Target, a thioesterase from a Planctomycetaceae bacterium: MLSEHQIQIRVGYHEVDSMGRLYHGHYFTYFEKARLELLRASGRNYRDLEEAGHFVVVTQCGCRFLAAARYDDLLTVRVVVGEVRGARAEHEYQVFNQDNLIALGHATLAMVDRDGKVRRLPPSWRTAAPSGDDPE

Starting nanobody, numbered sequentially along the chain: QVQLQESGGGLVQPGGSLRLSCAASGFTFSKYYMRWYRQAPGEEREFVAFIDTDGRFANYADSVKGRFTISRDNGKNTLYLQMNSLKPEDTAVYFCVADSWSSPSSWGQGTQVTVSS

Predicted structure:
């Protein structure tokens, strides 16, 4: 799996509040989109994972909002894979507007089966090691 | 307590170079994103550069791309800004900024850079 990925999202009119600012809840949707595209860029997708009986759940997430975005802004959303251990993966997110950092995000992911029981992440979820070494 | 101290500013001719440093203490430097901002008199603070926690990704304002380089040394808890081909428009107080998703941004005191013929 790639250790990072970037996507671009244009802020739509339906995504802004009465002040013309991107509603803060949509940042979590943007994080999900970046995560889905990271998986796809790594040769996987969520539909195939779920058909194989593996479901990803978010157990914790957060976002720090540093500056506003507005209708028609073109945002860059970067997802970075952090620690991957057992059944859990840590992702971090950065959002840029014209190269300026406007938000920092985090999500803790877990893998579960159809019954909701915690499952070990497949080896394919580990990042390519920067030095070629694979941690235990 | 988070402490950030910039240094390396000064007076330089147009076309010259300076290297700014930001010494960090009181927190785990390698877990923080770092930025440089600048502020000219009477203006709002302007973004200059961003670097991620391990230094593998950096991003720059259009006005400084190709001239400025942000870097970090996590072993020395120090952030750097190499500024080449300086222009009078680069005259400002330069601030280092430490960020994480879970805590408020911390700002340094700033260091003055003056580019004058």
């Amino acid at each position: 799996m790639l250790s990072e990925h970037q996507i671009q999202i244009r802020v739509g009119y339906h995504e802004v509040d009465s002040m013309g600012r991107l509603y803060h809840g949509h940042y979590f949707t943007y994080f999900e989109k970046a995560r889905l595209e990271l998986l796809r860029a790594s040769g996987r997708n969520y539909r195939d994972l779920e058909e194989a009986g593996h479901f990803v759940v978010v157990t914790q997430c957060g976002c720090r909002f540093l500056a506003a975005a507005r209708y028609d802004d073109l945002l860059t959303v970067r997802v970075v894979v952090g620690e991957v251990r057992g059944a859990r993966a840590e992702h971090e997110y950065q959002v840029f507007n014209q190269d300026n950092l406007i938000a920092l995000g985090h999500a803790t992911l877990a893998m579960v089966d159809r019954d909701g029981k915690v499952r070990r992440l497949p080896p394919s979820w580990r990042t390519a090691a920067p030095s070629g070494d694979d941690p235990e | 307590q988070v402490q950030l101290q910039e240094s390396g500013g000064g007076l330089v001719q147009p076309g010259g170079s300076l290297r700014l440093s930001c010494a960090a203490s009181g927190f785990t430097f390698s877990k923080y994103y770092m930025r440089w901002y600048r502020q000219a008199p009477g203006e709002e603070r302007e973004f200059v550069a961003f670097i991620d926690t391990d230094g593998r990704f950096a991003n720059y304002a259009d006005s400084v791309k190709g001239r400025f380089t942000i870097s970090r040394d996590n072993g020395k808890n120090t952030l750097y800004l190499q500024m080449n081909s300086l222009k009078p428009e680069d005259t400002a107080v330069y601030f280092c900024v430490a960020d994480s998703w879970s805590s408020p941004s911390s700002w340094g005191q700033g260091t003055q850079v003056t580019v004058s013929s």

Nothing here was measured: every structure and outcome is a computed prediction.

## Design 1: D52→S, F57→N, W101→F

With D52→S and F57→N in CDR2 and W101→F in CDR3, predicted engagement with the target faded sharply. D52 had formed a salt bridge with target R78, F57 had rested against target Q6, R78 and F96, and W101 had covered target G62 and L104–H106. No reliable binding pose emerged, and no single substitution could be blamed.

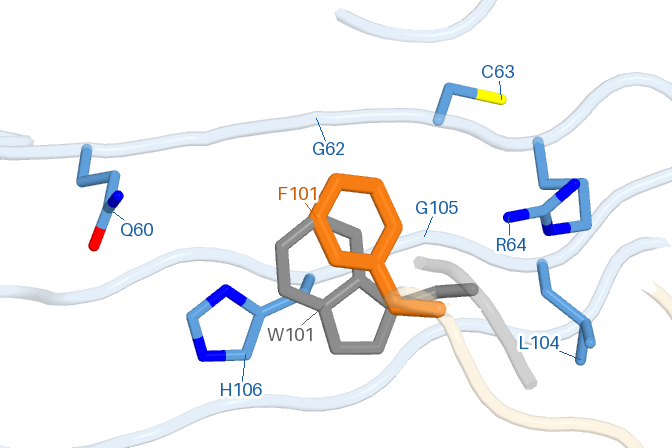
W101→F beside target G62, C63 and L104–H106, with the old side chain gray, the new one orange and target residues blue. Here and below, any dashes link polar atoms that lie close in one sampled model; the text follows the consensus of the predictions, so the two can differ.

## Design 2: R35→V, D52→W, S102→Q

The combination of R35→V, D52→W and S102→Q was computed to be far worse than the incumbent. R35 in CDR1 had lain against target L101, while S102 in CDR3 had only grazed target R64. The charge pairing with target R78 was again removed, but without a dependable pose its share of the loss was unclear.

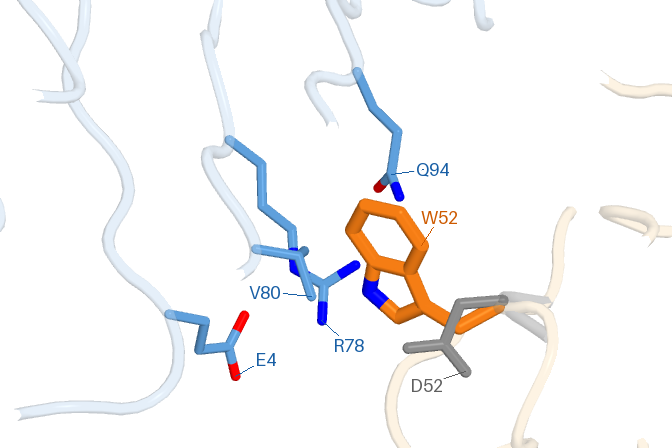
D52→W, overlaid on the earlier pose, near target E4, R78, V80 and Q94.

## Design 3: Y33→F, D99→E, S102→V

Incorporating Y33→F, D99→E and S102→V greatly reduced predicted affinity. Y33 in CDR1 had hydrogen-bonded to target E92 and Q94, whereas the two CDR3 residues only brushed target L104 and R64. The missing tyrosine hydroxyl was a plausible cause, though it was not isolated and the complex could not be modelled convincingly.

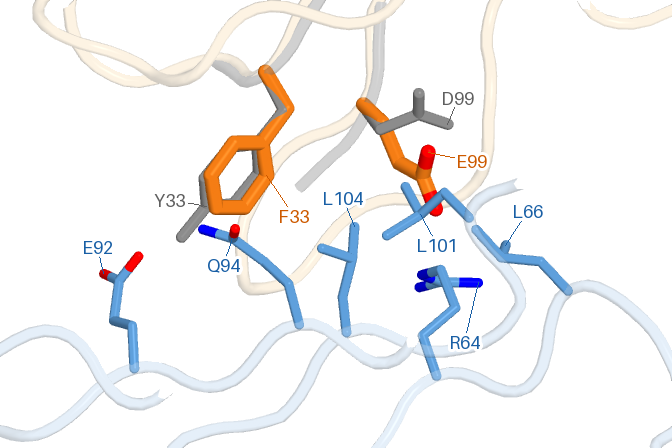
Y33→F and D99→E, overlaid on the earlier pose, near target E92, Q94, L101 and L104.

## Design 4: F50→Y

With F50→Y in CDR2, expected affinity increased, and this design became the incumbent. The tyrosine stayed against target F96 and L101 but lost contact with Q94, while binder W101 gained a backbone hydrogen bond to target R64. The new hydroxyl had no evident partner, so the gain may have come from a small shift in seating.

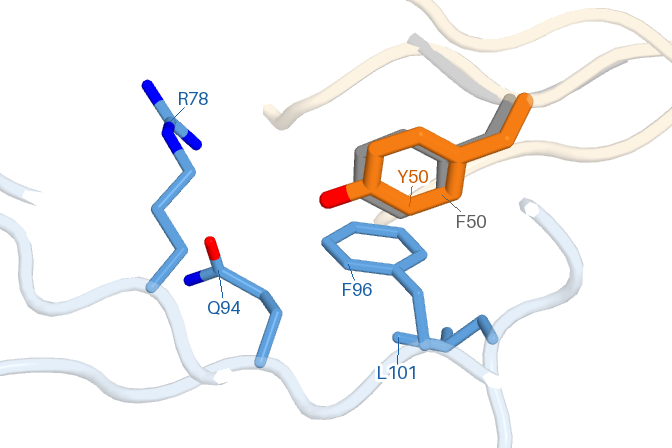
F50→Y among target R78, Q94, F96 and L101.

## Design 5: Y33→M

The Y33→M variant's predicted engagement weakened severely, leaving no credible pose. In the incumbent, Y33 had hydrogen-bonded to target Q94 and lain against Q94 and L104. Methionine offered neither a flat ring nor a hydroxyl, suggesting that hydrophobic bulk was insufficient here.

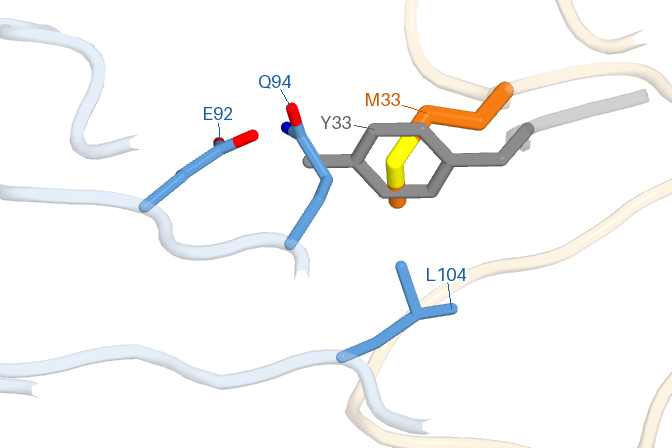
Y33→M near target E92, Q94 and L104.

## Design 6: D52→Y

D52→Y was computed to fare far worse than the incumbent. It replaced the carboxylate paired with target R78 by a large neutral ring, and no trustworthy pose remained. Every design lacking D52 had fared similarly, which pointed to a need for the negative charge, although crowding could also have contributed here.

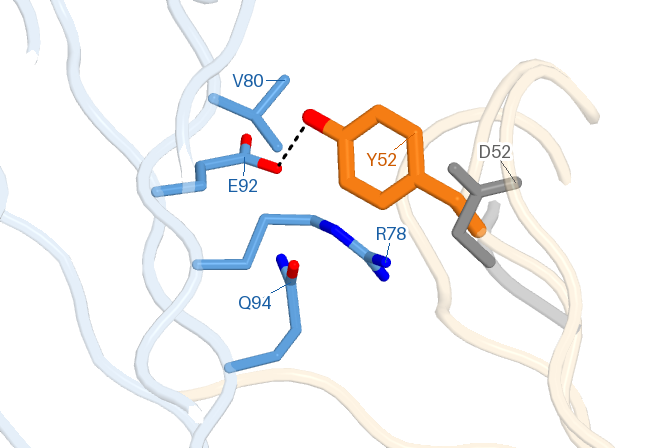
D52→Y near target R78, V80, E92 and Q94.

## Design 7: F57→L

Incorporating F57→L raised predicted affinity, and it joined Y50 in the incumbent. Leucine kept the packing against target R78 and F96 while giving up the contact with Q6. A smaller aliphatic side chain may have fitted this patch more comfortably than a ring.

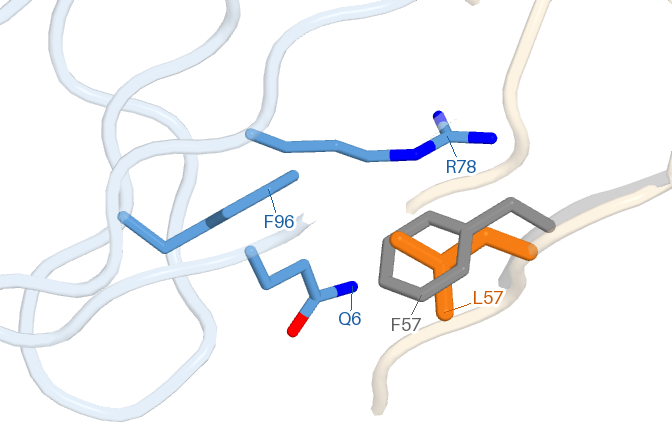
F57→L beside target Q6, R78 and F96.

## Design 8: N59→K, S100→E, P104→H

With N59→K in CDR2 and S100→E and P104→H in CDR3, expected affinity dropped steeply. N59 had hydrogen-bonded to the backbone of target D99, S100 had made a backbone hydrogen bond to target R64, and P104 had scarcely reached that arginine. No convincing pose survived to separate the effects of these larger side chains.

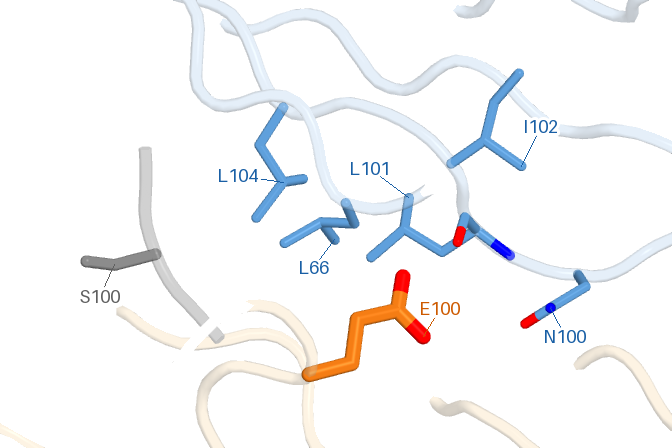
S100→E, overlaid on the earlier pose, near target L66, N100, L101 and L104.

## Design 9: Y33→L, S100→Y, S103→T

Under Y33→L, S100→Y and S103→T, modelled engagement fell away sharply, with no reliable pose. Leucine could not reproduce the bonds from Y33 to target E92 and Q94, and both CDR3 serines had made backbone hydrogen bonds to target R64. Losing the tyrosine might have sufficed, so little could be concluded about the serines.

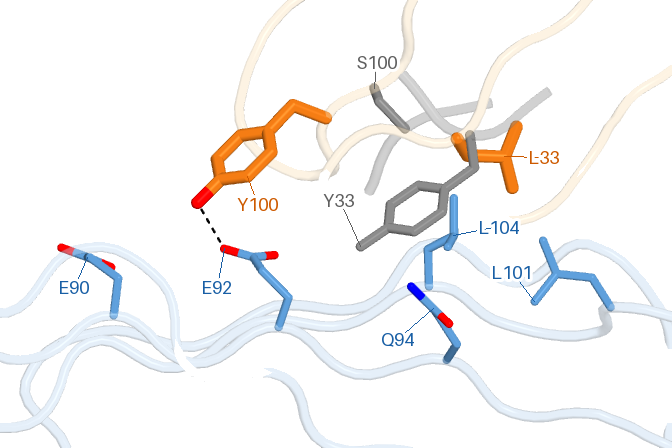
Y33→L and S100→Y near target E90, E92, Q94, L101 and L104.

## Design 10: Y33→V

Y33→V was computed to be worse than the incumbent. Valine still touched target L104 but lost E92 and Q94. Binder R35 and framework Y37 also lost their hydrogen bonds to target N100, and framework F47 lost its packing there. Y33 therefore seemed to help position the wider binding face.

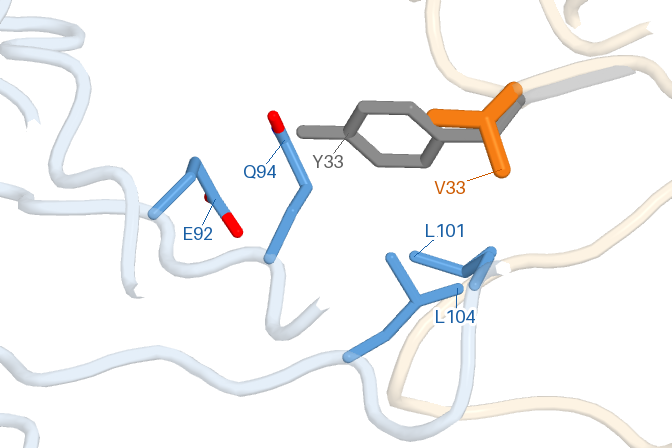
Y33→V near target E92, Q94, L101 and L104.

## Design 11: N59→E, S102→K, P104→E

Incorporating N59→E, S102→K and P104→E cut predicted affinity heavily, and no dependable pose was found. S102 and P104 had been marginal contacts of target R64, whereas N59 had bonded to target D99. A glutamate beside that aspartate could have been repelled, but it was not tested alone.

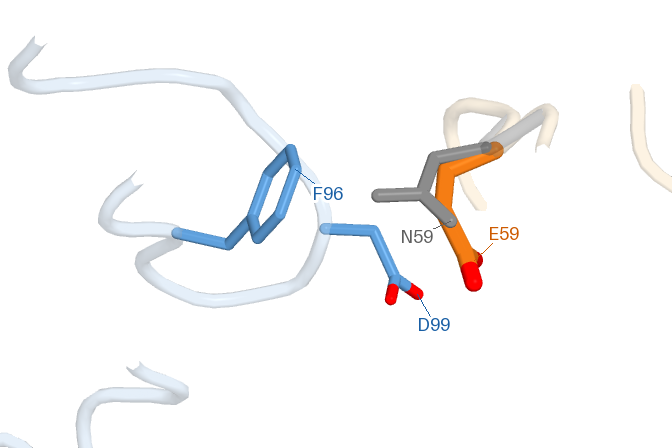
N59→E, overlaid on the earlier pose, beside target F96 and D99.

## Design 12: R56→F

With R56→F in CDR2, expected affinity decreased. The arginine had sat close to the like charge of target R78, and phenylalanine removed that pairing and leaned on target E4 instead. These contacts did not explain the loss, though a positive charge may have suited the neighbourhood of acidic E4 better.

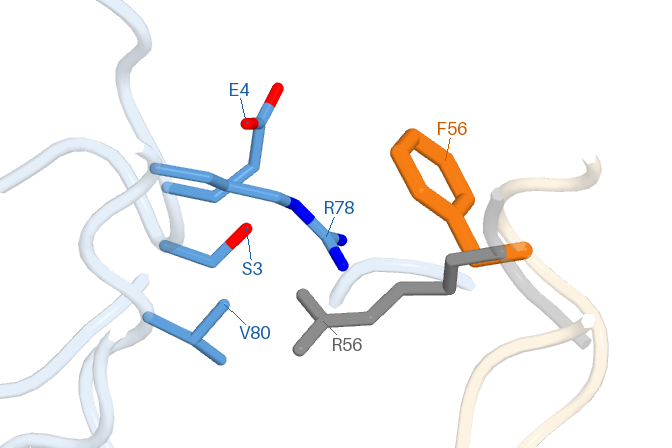
R56→F near target S3, E4, R78 and V80.

## Design 13: L57→Y

The L57→Y variant's predicted engagement faded. Tyrosine retained target R78 and F96 and added packing and a hydrogen bond with Q6, while binder R35 and N59 picked up target L101 and F96, respectively. The extra contacts could not account for the result, but leucine had now outperformed both aromatic residues tried here.

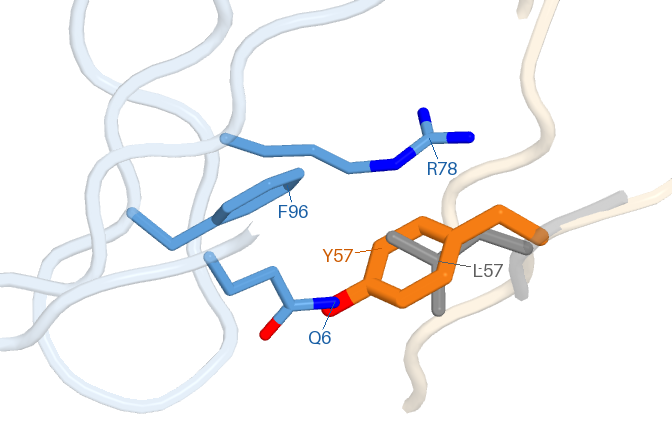
L57→Y beside target Q6, R78 and F96.

## Design 14: R35→N

R35→N was computed to fall far below the incumbent. Arginine had hydrogen-bonded to target N100, whereas asparagine held no stable target contact, and binder D99 also lost its packing against target L101. Although polar, asparagine was probably too short to reach this target loop.

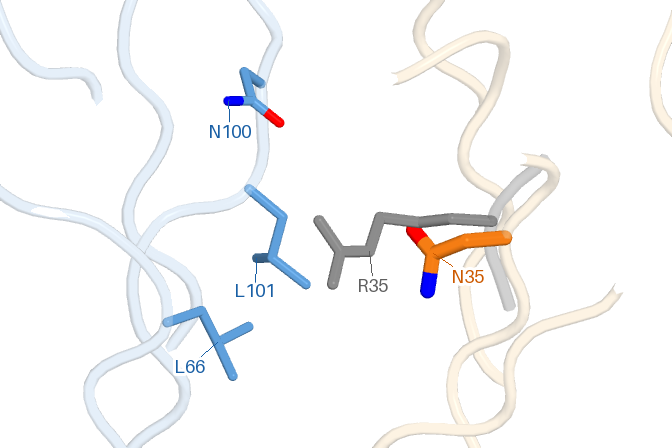
R35→N near target L66, N100 and L101.

## Design 15: S103→K

Incorporating S103→K left predicted affinity about the same, and the incumbent kept its serine. Both residues made a backbone hydrogen bond to target R64. That bond did not involve the binder's side chain, which probably explained the tolerance.

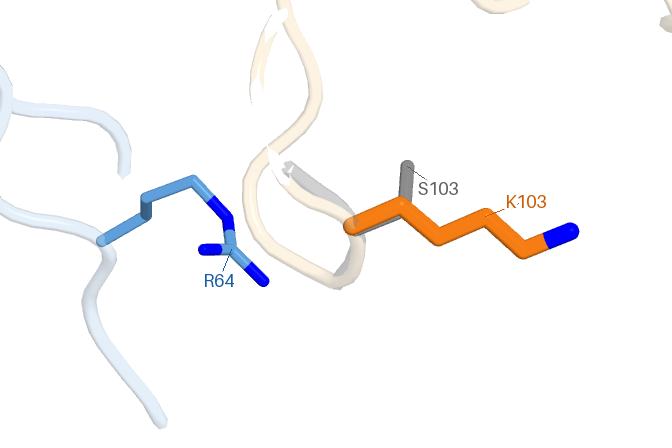
S103→K beside target R64.

## Design 16: W101→E

With W101→E, expected affinity fell steeply and no credible pose remained. Tryptophan had lain across target L104, G105 and H106 and made a backbone hydrogen bond to R64. Glycine leaves a strand's surface open for a ring to lie on, and a charged carboxylate was probably a poor substitute.

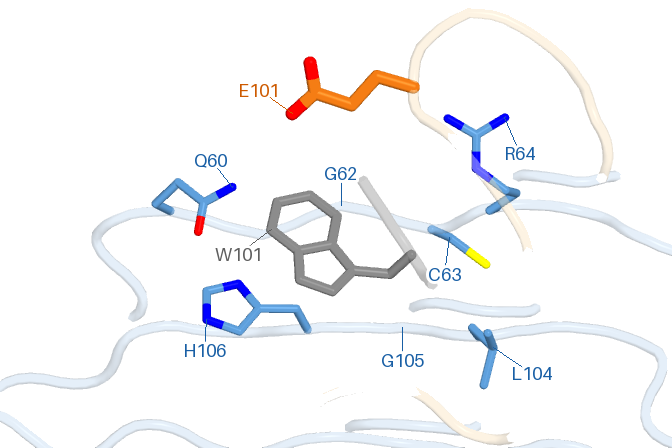
W101→E, overlaid on the earlier pose, near target G62, R64 and L104–H106.

## Design 17: Y50→F, W101→F, S102→R

With Y50→F, W101→F and S102→R, predicted engagement strengthened, and all three were carried forward. The restored F50 packed against target F96 and L101, as tyrosine had. F101 kept the tryptophan's contacts and added target G62 and C63, while R102 turned a glancing contact with target R64 into a backbone hydrogen bond. Credit could not be divided among them, but W101→F, also present in design 1, was evidently acceptable in this setting.

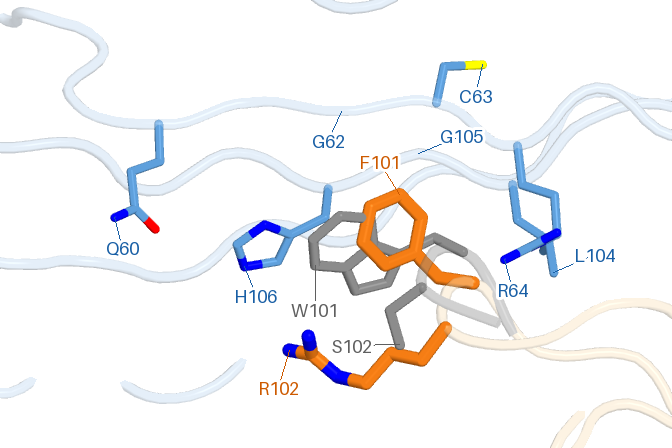
W101→F and S102→R beside target G62, C63, R64 and L104–H106.

## Overall result

Design 17 was the best, with a confidently modelled interface and a predicted advantage over the start that was large. Its net substitutions were F57→L, W101→F and S102→R.

Final nanobody: QVQLQESGGGLVQPGGSLRLSCAASGFTFSKYYMRWYRQAPGEEREFVAFIDTDGRLANYADSVKGRFTISRDNGKNTLYLQMNSLKPEDTAVYFCVADSFRSPSSWGQGTQVTVSS

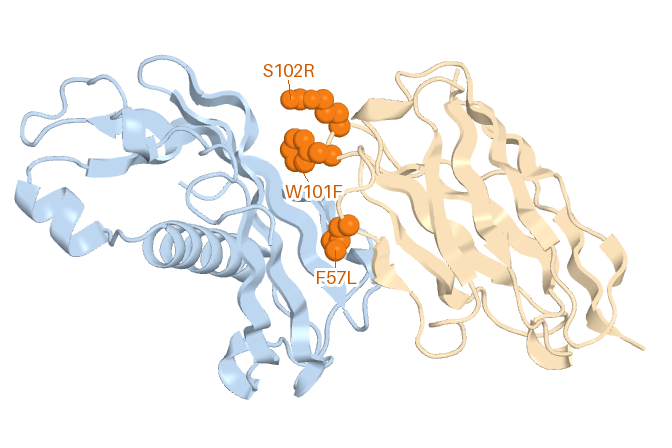
The whole final complex, with the target pale blue, the binder pale orange and side chains that differ from the start as orange spheres.

## What the target asks of a binder

The predictions favored tyrosine at binder position 33, bonding to target E92 and Q94, and aspartate at 52, paired with target R78. They also favored the long arginine at 35, which reached target N100 and the backbone of L101. Around that target loop, binder Y37, F47, N59 and K65 completed the interface, with K65 forming a salt bridge to target D99.

Packing was best served by an aromatic residue at binder position 50 against target F96 and L101, leucine at 57 against target R78 and F96, and a ring at 101 over target G62, C63 and L104–H106. In the final model, binder residues 100–103 held target R64 through backbone hydrogen bonds, and binder R56 formed a salt bridge with target E4.

The predictions argued against replacing binder Y33 or D52, shortening R35, or placing glutamate at 101, and more mildly against phenylalanine at 56 or an aromatic ring at 57. Neither adding contacts nor removing a like-charge pair guaranteed better predicted binding.